Mutating a minibinder against a nascent polypeptide-associated complex protein

The target is a nascent polypeptide-associated complex protein from the TACK group of archaea, and the sequence here may be only one domain of it. The site centres on a strand running from Q42 to A49, together with nearby strands, loops and a short stretch of helix.

Target sequence: MMSRLGVNAKEMSEVKEAVLRTETKEIVIQNPTVTSLEIQGQLIFQIVADSIEEREIQKEEKIVSEAKPQEIPEEDILLVAQQANVSFEEAKKALEETNGDLAQAILMLTSRKG

Starting minibinder, 70 residues: SNYVNIILVIIDPRGNVKVLIFRPPTVEEAIRELEDRIRRELREYSPEVVETVAEMRRRALEEAIRRANQ

Here is the predicted structure of the unmutated complex.
Amino acid sequence: MMSRLGVNAKEMSEVKEAVLRTETKEIVIQNPTVTSLEIQGQLIFQIVADSIEEREIQKEEKIVSEAKPQEIPEEDILLVAQQANVSFEEAKKALEETNGDLAQAILMLTSRKG
Amino acid sequence: SNYVNIILVIIDPRGNVKVLIFRPPTVEEAIRELEDRIRRELREYSPEVVETVAEMRRRALEEAIRRANQ
Repeated sequence: MMSRLGVNAKEMSEVKEAVLRTETKEIVIQNPTVTSLEIQGQLIFQIVADSIEEREIQKEEKIVSEAKPQEIPEEDILLVAQQANVSFEEAKKALEETNGDLAQAILMLTSRKG
Repeated sequence: SNYVNIILVIIDPRGNVKVLIFRPPTVEEAIRELEDRIRRELREYSPEVVETVAEMRRRALEEAIRRANQ
């Protein structure tokens, strides 16, 4: 067997983030170790990670563009909390009141900030 | 922790994508299950491709063990 990984494998040290997107979710990997190689027309990526983040993508449902996001993504809550300088719980409530609208939630929180 | 996440993305010449995600509970169990899973999930690929993927995975696990023991 003379097919060796070291012959065709390339480390992609410039990669800071890898994202795998499906119809329903994104898998996000920070600071991955990525190796690529090609064999018999197959392109193979190996991604090694200590942790993997998953995020849901609601908008792939064609009719559900505005319909009822009953769960608010934690990432949106953290973004609002950071931008409005409020607690996680306050950001969550604002997003619930604005039906997941980030801009409206931030405006609401910053206009009442004491 | 000795646990690592390994994701393999295989893209054939037609652009079809297959993704394998491995989250083993222990390194030794991961090596055994990984080899079995690779052979099962990649049966439609040539033996050379299957063996290449298995070797990539084994090397990654061995390197992860080495780093965890430092």

The binder's first strand pairs with that target strand through backbone hydrogen bonds, while its second helix lies across target L5, L37, I39 and I44. All structures and binding effects described here come from computation, not experiment. Each mutant is compared with the parent, meaning the best design so far, and residues belong to the binder unless marked as the target's.

1. Q: I7, in the first strand, nestles against target I29, I47 and I52 and makes a backbone hydrogen bond with target I47. What does I7T do? A: Predicted affinity is lower, and the mutant is discarded. Its placement is too uncertain to read contacts from, but threonine is smaller and carries a hydroxyl, probably a poor match for a cluster of isoleucines.

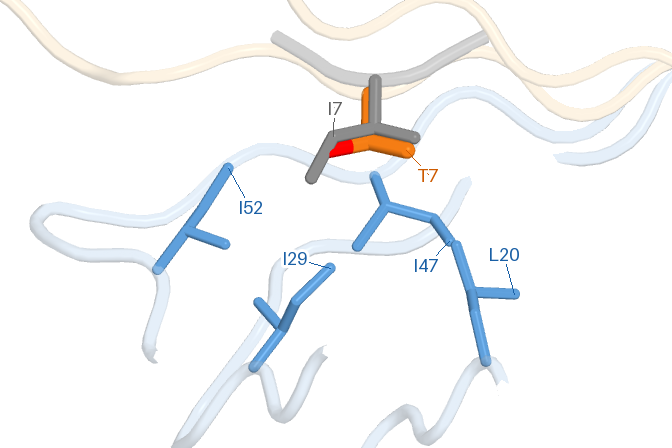
I7T beside target L20, I29, I47 and I52, with the old side chain gray, the new one orange and target residues blue. Each close-up shows one of several predicted models, with close polar atoms joined by dashes; the text counts only contacts that most of the models share.

2. Q: V9, further along the strand, pairs with target F45 through its backbone. How does V9W fare? A: It ranks worse, so valine stays. No reliable binding arrangement emerges. Tryptophan may be too bulky to fit where the two strands meet.

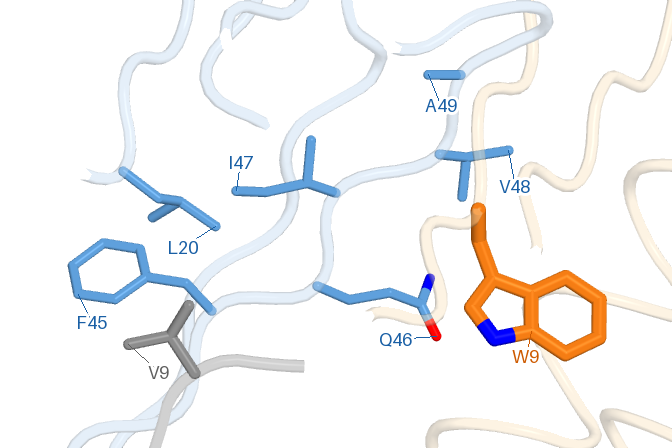
V9W laid onto the parent's pose, near target L20, F45 and I47.

3. Q: E48, in the second helix, touches target I39 and hydrogen-bonds to target Q40. What follows from E48S? A: The ranking is about the same, and the parent is kept. The mutant's position on the target is uncertain, so the result only hints that glutamate's hydrogen bond is dispensable.

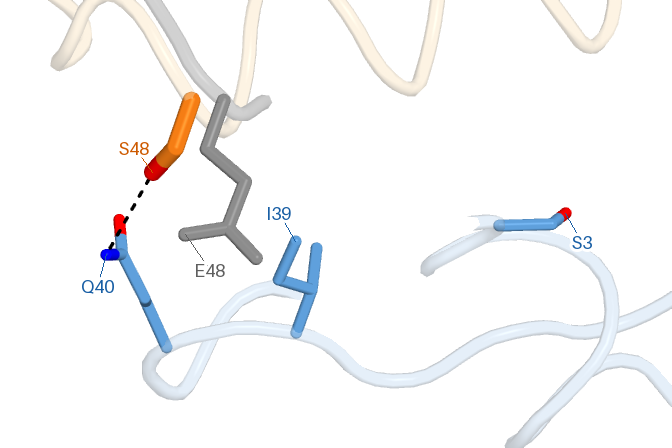
E48S with target S3, I39 and Q40.

4. Q: I10, in the first strand, rests against target I44. What is the effect of I10Y? A: It is predicted to weaken binding and is dropped. The complex cannot be modelled with confidence. Isoleucine's branched shape suits a strand, and a long aromatic ring may crowd this spot.

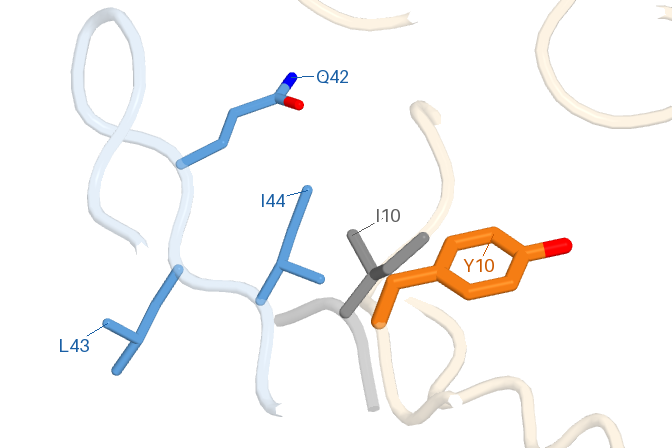
I10Y near target Q42, L43 and I44.

5. Q: M56 reaches from the second helix to target L5, L37, I44 and Q46. How does M56F compare? A: Predicted affinity is essentially unchanged, and methionine stays. The ring keeps target L37, I44 and Q46 but exchanges target L5 for T35. E55 and R59 also leave target L5, while A60 and R67 find new contacts, so gains and losses may cancel.

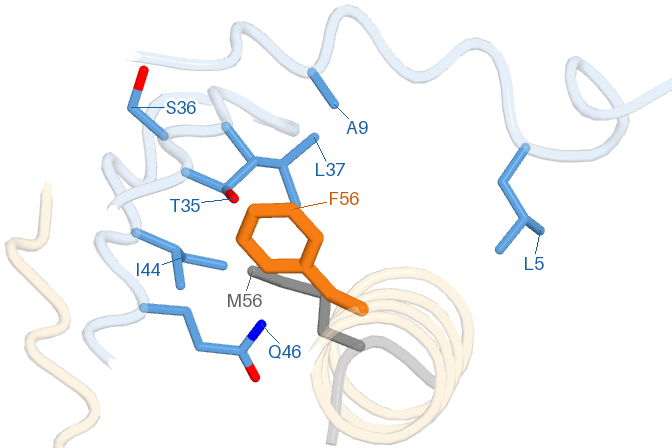
M56F among target L5, T35, L37, I44 and Q46.

6. Q: P13, in the loop after the first strand, lies against target G41. What happens with P13K? A: The mutant ranks level with the parent and is not kept. Lysine touches the same glycine, though T52 loses target L5. This loop contact apparently does not require proline.

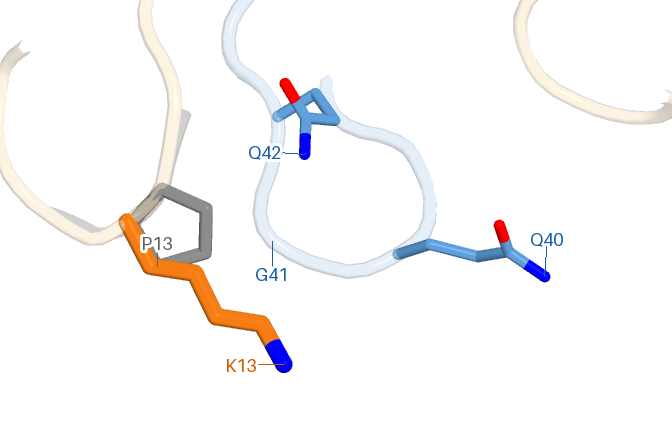
P13K next to target Q40, G41 and Q42.

7. Q: L8, in the first strand, leans on target Q46. What does L8M change? A: Predicted binding holds steady, and leucine remains. Methionine meets target Q46 too, and T52 again loses target L5. The two nonpolar side chains are similar in size and seem to do the same job.

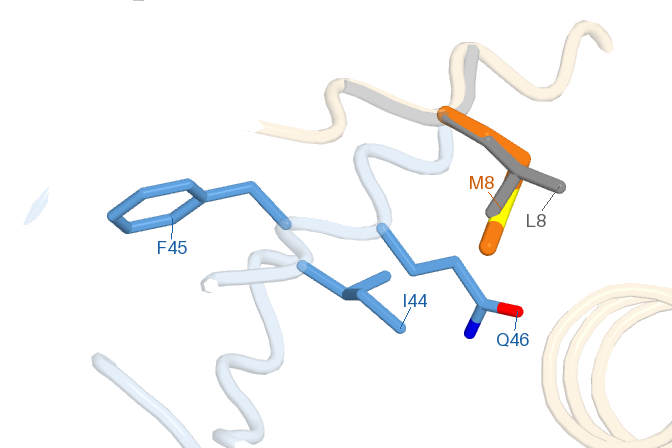
L8M with target I44, F45 and Q46.

8. Q: N5, early in the first strand, pairs with target A49, also hydrogen-bonds to the backbone of target A49 and D50, and touches target I52. How does N5F rank? A: About the same, so the parent stands. Phenylalanine keeps the backbone pairing and lies against target D50, S51 and I52, while I7, E48 and T52 each shed a contact. The ring's packing may make up for the lost hydrogen bonds.

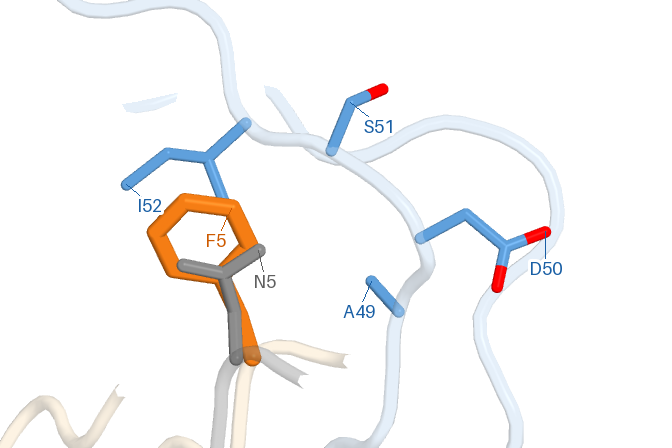
N5F beside target A49, D50, S51 and I52.

9. Q: R59, in the second helix, contacts target L5. What comes of R59N? A: There is no clear change in predicted affinity, and arginine is retained. Asparagine still reaches target L5, although T52 no longer does. Neither length nor positive charge appears essential here.

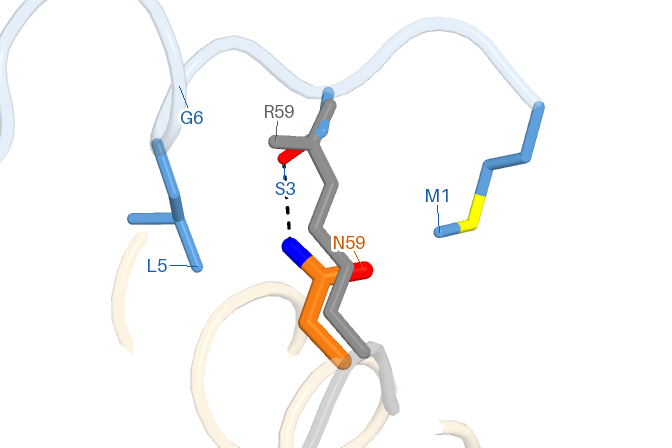
R59N near target M1, S3, L5 and G6.

10. Q: Y45, in the loop before the second helix, sits against target Q42. What does Y45L do? A: It ties with the parent and is set aside. Leucine preserves the contact, and V49 picks up target I39. The ring and hydroxyl of tyrosine seem to add little that leucine cannot supply.

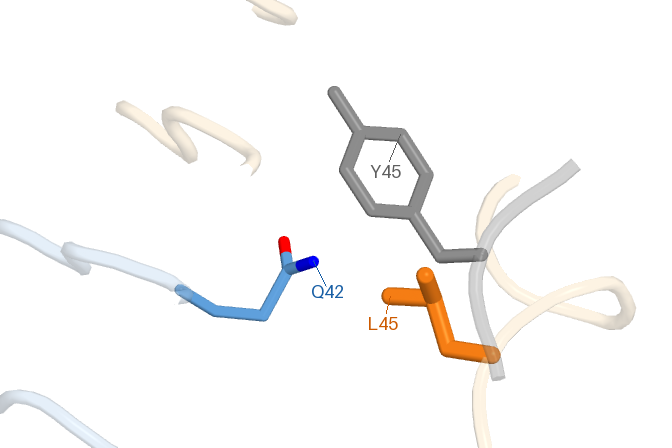
Y45L with target Q42.

11. Q: E48 still touches target I39 and hydrogen-bonds to target Q40. How does E48V fare? A: It is predicted to boost binding and becomes the parent. Valine presses against both residues without the hydrogen bond; elsewhere, I7 loses target I52 and T52 loses target L5. Since serine brought no gain, the benefit probably comes from nonpolar packing rather than from removing the charge alone.

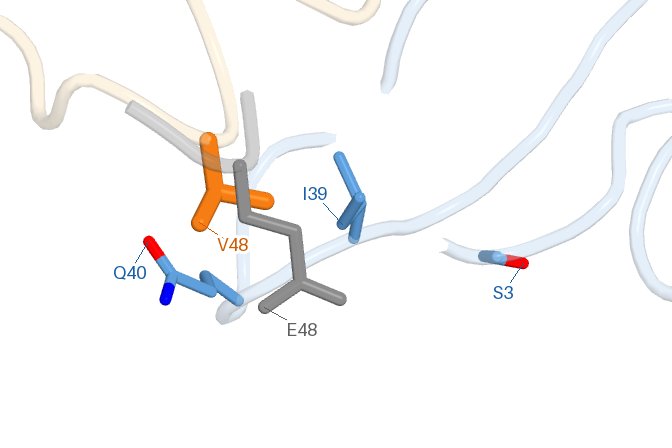
E48V with target S3, I39 and Q40.

12. Q: V48 now covers target I39 and Q40. What is the result of V48A? A: Predicted affinity is lower, so valine stays. Alanine only grazes those residues, and a contact gained between I11 and target L43 does not make up the difference. The position seems to need enough nonpolar bulk to reach the target.

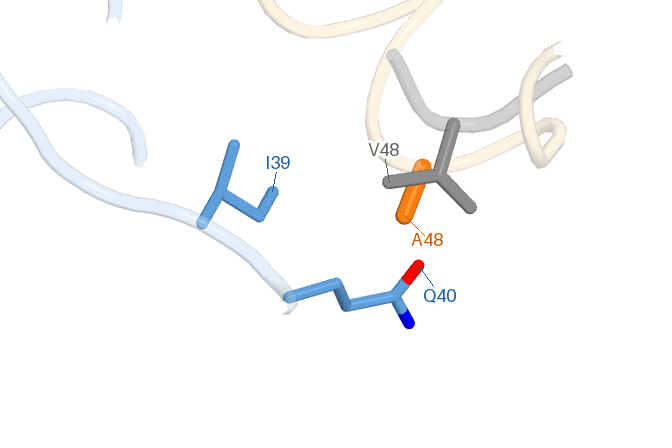
V48A beside target I39 and Q40.

13. Q: I11, in the first strand, pairs with the backbone of target L43 and touches target F45. How does I11F compare? A: This mutant ranks worse and is discarded. Its docking is uncertain, so any explanation is tentative, but a rigid ring may not fit beside target F45 as isoleucine does.

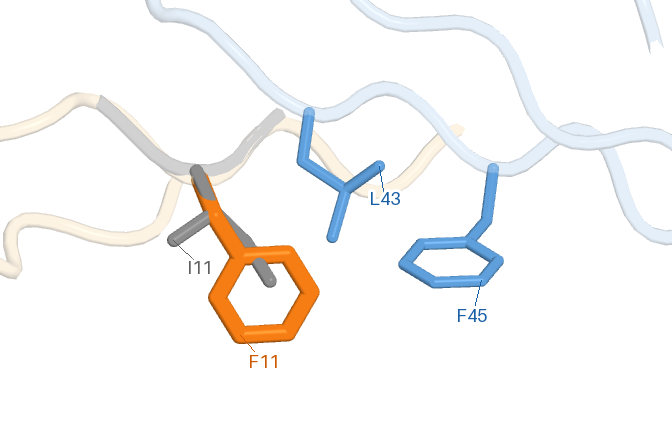
I11F with target L43 and F45.

14. Q: In the current parent, I7 contacts target I29 and I47 and pairs with the backbone of the latter. What does I7V do? A: It is predicted to diminish binding, and isoleucine stays. Valine keeps the pairing and target I29 but loses side-chain contact with target I47. Elsewhere, I11 gains target L43 and V4 loses target V48. Together with I7T, this suggests that size matters here, even when the side chain remains nonpolar.

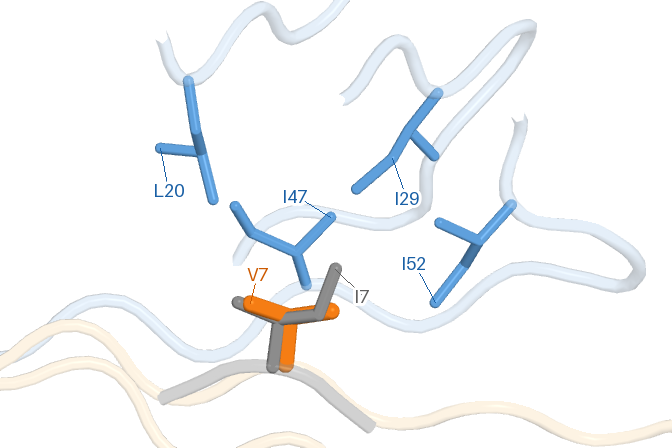
I7V near target L20, I29, I47 and I52.

15. Q: R57, in the second helix, only brushes target Q46. What happens with R57G? A: Predicted affinity is higher, and this mutant takes over as the parent. The backbone of G57 hydrogen-bonds to target Q46, V49 gains target Q40 and V53 gains target I44, while V4 loses target V48. Glycine usually destabilizes a helix, but removing the long side chain may let this one settle closer to the target.

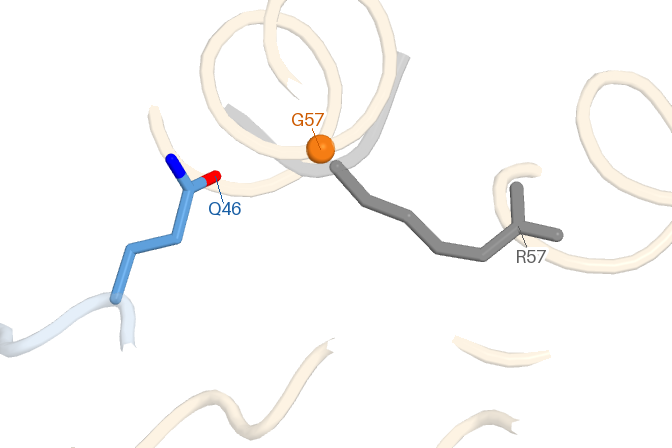
R57G with target Q46.

16. Q: D36, in the first helix, has no lasting contact with the target. What is the effect of D36S? A: The mutant ranks far better and is the new parent. Serine makes no lasting contact either, and the only interface change is that I7 stops packing against target I47, so the contacts do not explain the gain. An effect on the binder's own fold or charge is possible.

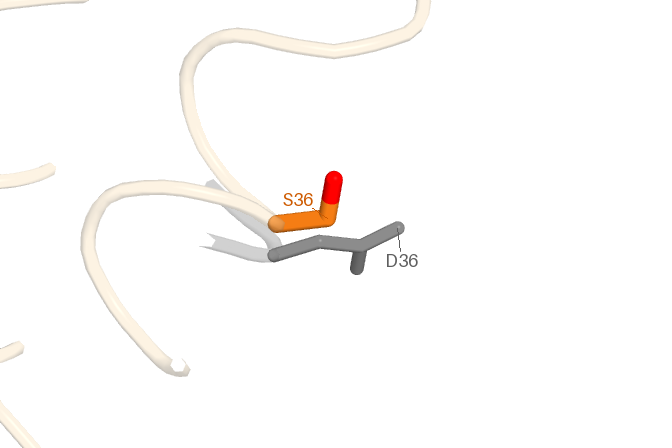
D36S, with no target residue close enough to be drawn.

17. Q: I6, in the first strand, makes only glancing contact with target Q46, I47 and V48. How does I6H fare? A: Predicted affinity is far lower, and the mutant is dropped. Histidine touches and hydrogen-bonds to target Q46, but N5 loses a hydrogen bond to the backbone of target A49, and R23 leaves target I52. A polar ring may disturb the strand's seating or the binder's own packing, outweighing the new bond.

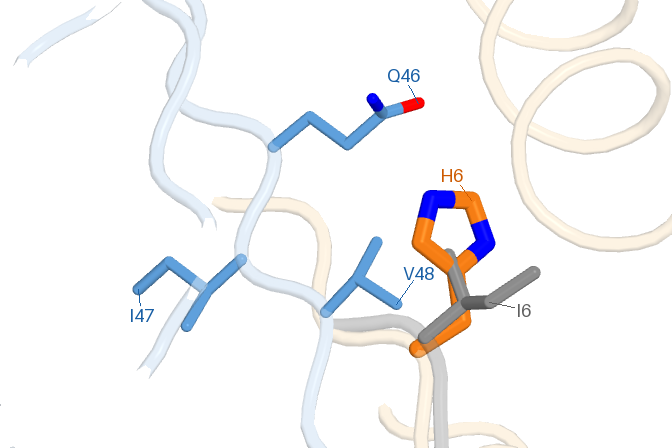
I6H beside target Q46, I47 and V48.

18. Q: R59 now just skims target L5 and G6. What follows from R59E? A: It is predicted to weaken binding, so arginine remains. Glutamate contacts target M2 instead, while I7 regains target I47 and I11 regains target L43. These contacts do not account for the decline. Neutral asparagine was tolerated in an earlier parent, so the negative charge may be responsible.

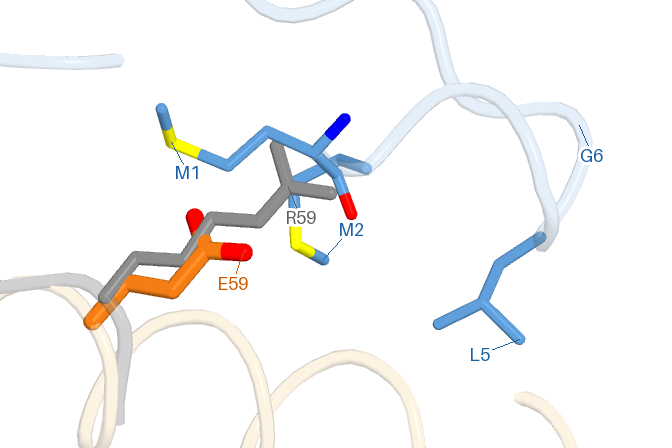
R59E near target M1, M2, L5 and G6.

19. Q: T52, in the second helix, rests on target I39. What does T52Y do? A: It ranks worse and is not carried forward. The binder shifts, and tyrosine meets target V7. I7, L34 and L42 gain contacts, but Y45, S46 and V48 lose their hold on target Q42, Q40 and I39, respectively. The ring is probably too large for the space threonine occupies.

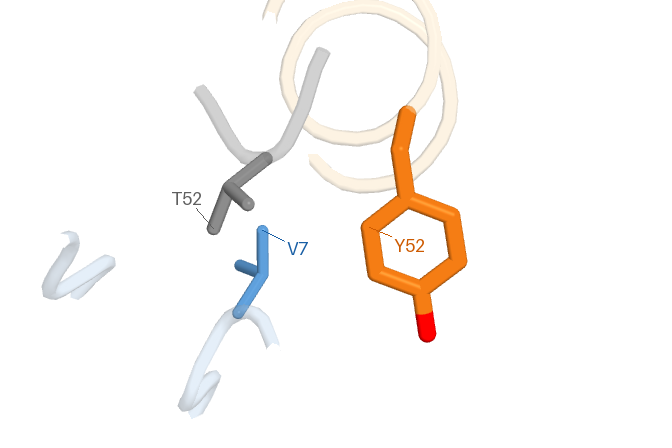
T52Y with target V7, the old binder laid onto the new pose.

The best design is D36S/E48V/R57G. It ranks far better than the start, and its interface is predicted with confidence.

Final sequence: SNYVNIILVIIDPRGNVKVLIFRPPTVEEAIRELESRIRRELREYSPVVVETVAEMGRRALEEAIRRANQ

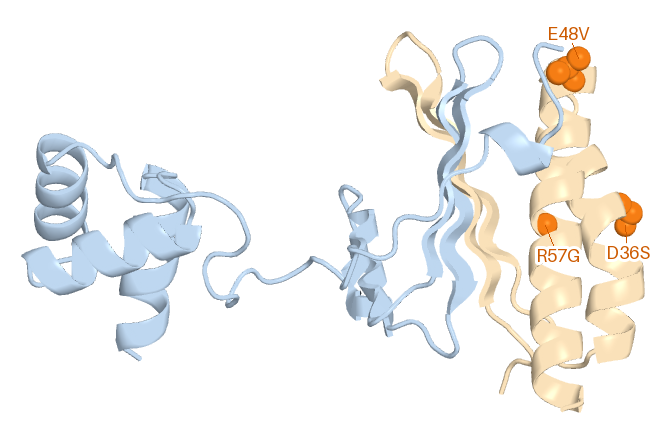
The final complex, with the target pale blue, the binder pale orange and side chains that differ from the start as orange spheres.

The predictions favor a binder that extends the target's sheet, with N5, I7, V9 and I11 pairing with target A49, I47, F45 and L43. Along this strand they favor branched, nonpolar side chains: isoleucine at 6, 7, 10 and 11, and valine at 9. There is more freedom at 5, which accepts phenylalanine, and at 8, which accepts methionine. The loop positions 13 and 45 also tolerate substitution.

The second helix supplies the other part of the interface. Here the predictions favor valine at 48 against target I39 and Q40, a compact residue such as threonine at 52, methionine or phenylalanine at 56 over target L37 and I44, and glycine at 57 beside target Q46. Away from the interface, serine is strongly favored over aspartate at 36, for reasons the contacts leave open.

The changes to avoid, according to the predictions, are aromatic rings at 9, 10, 11 or 52, a smaller side chain at 7 or 48, glutamate at 59 and, above all, histidine at 6.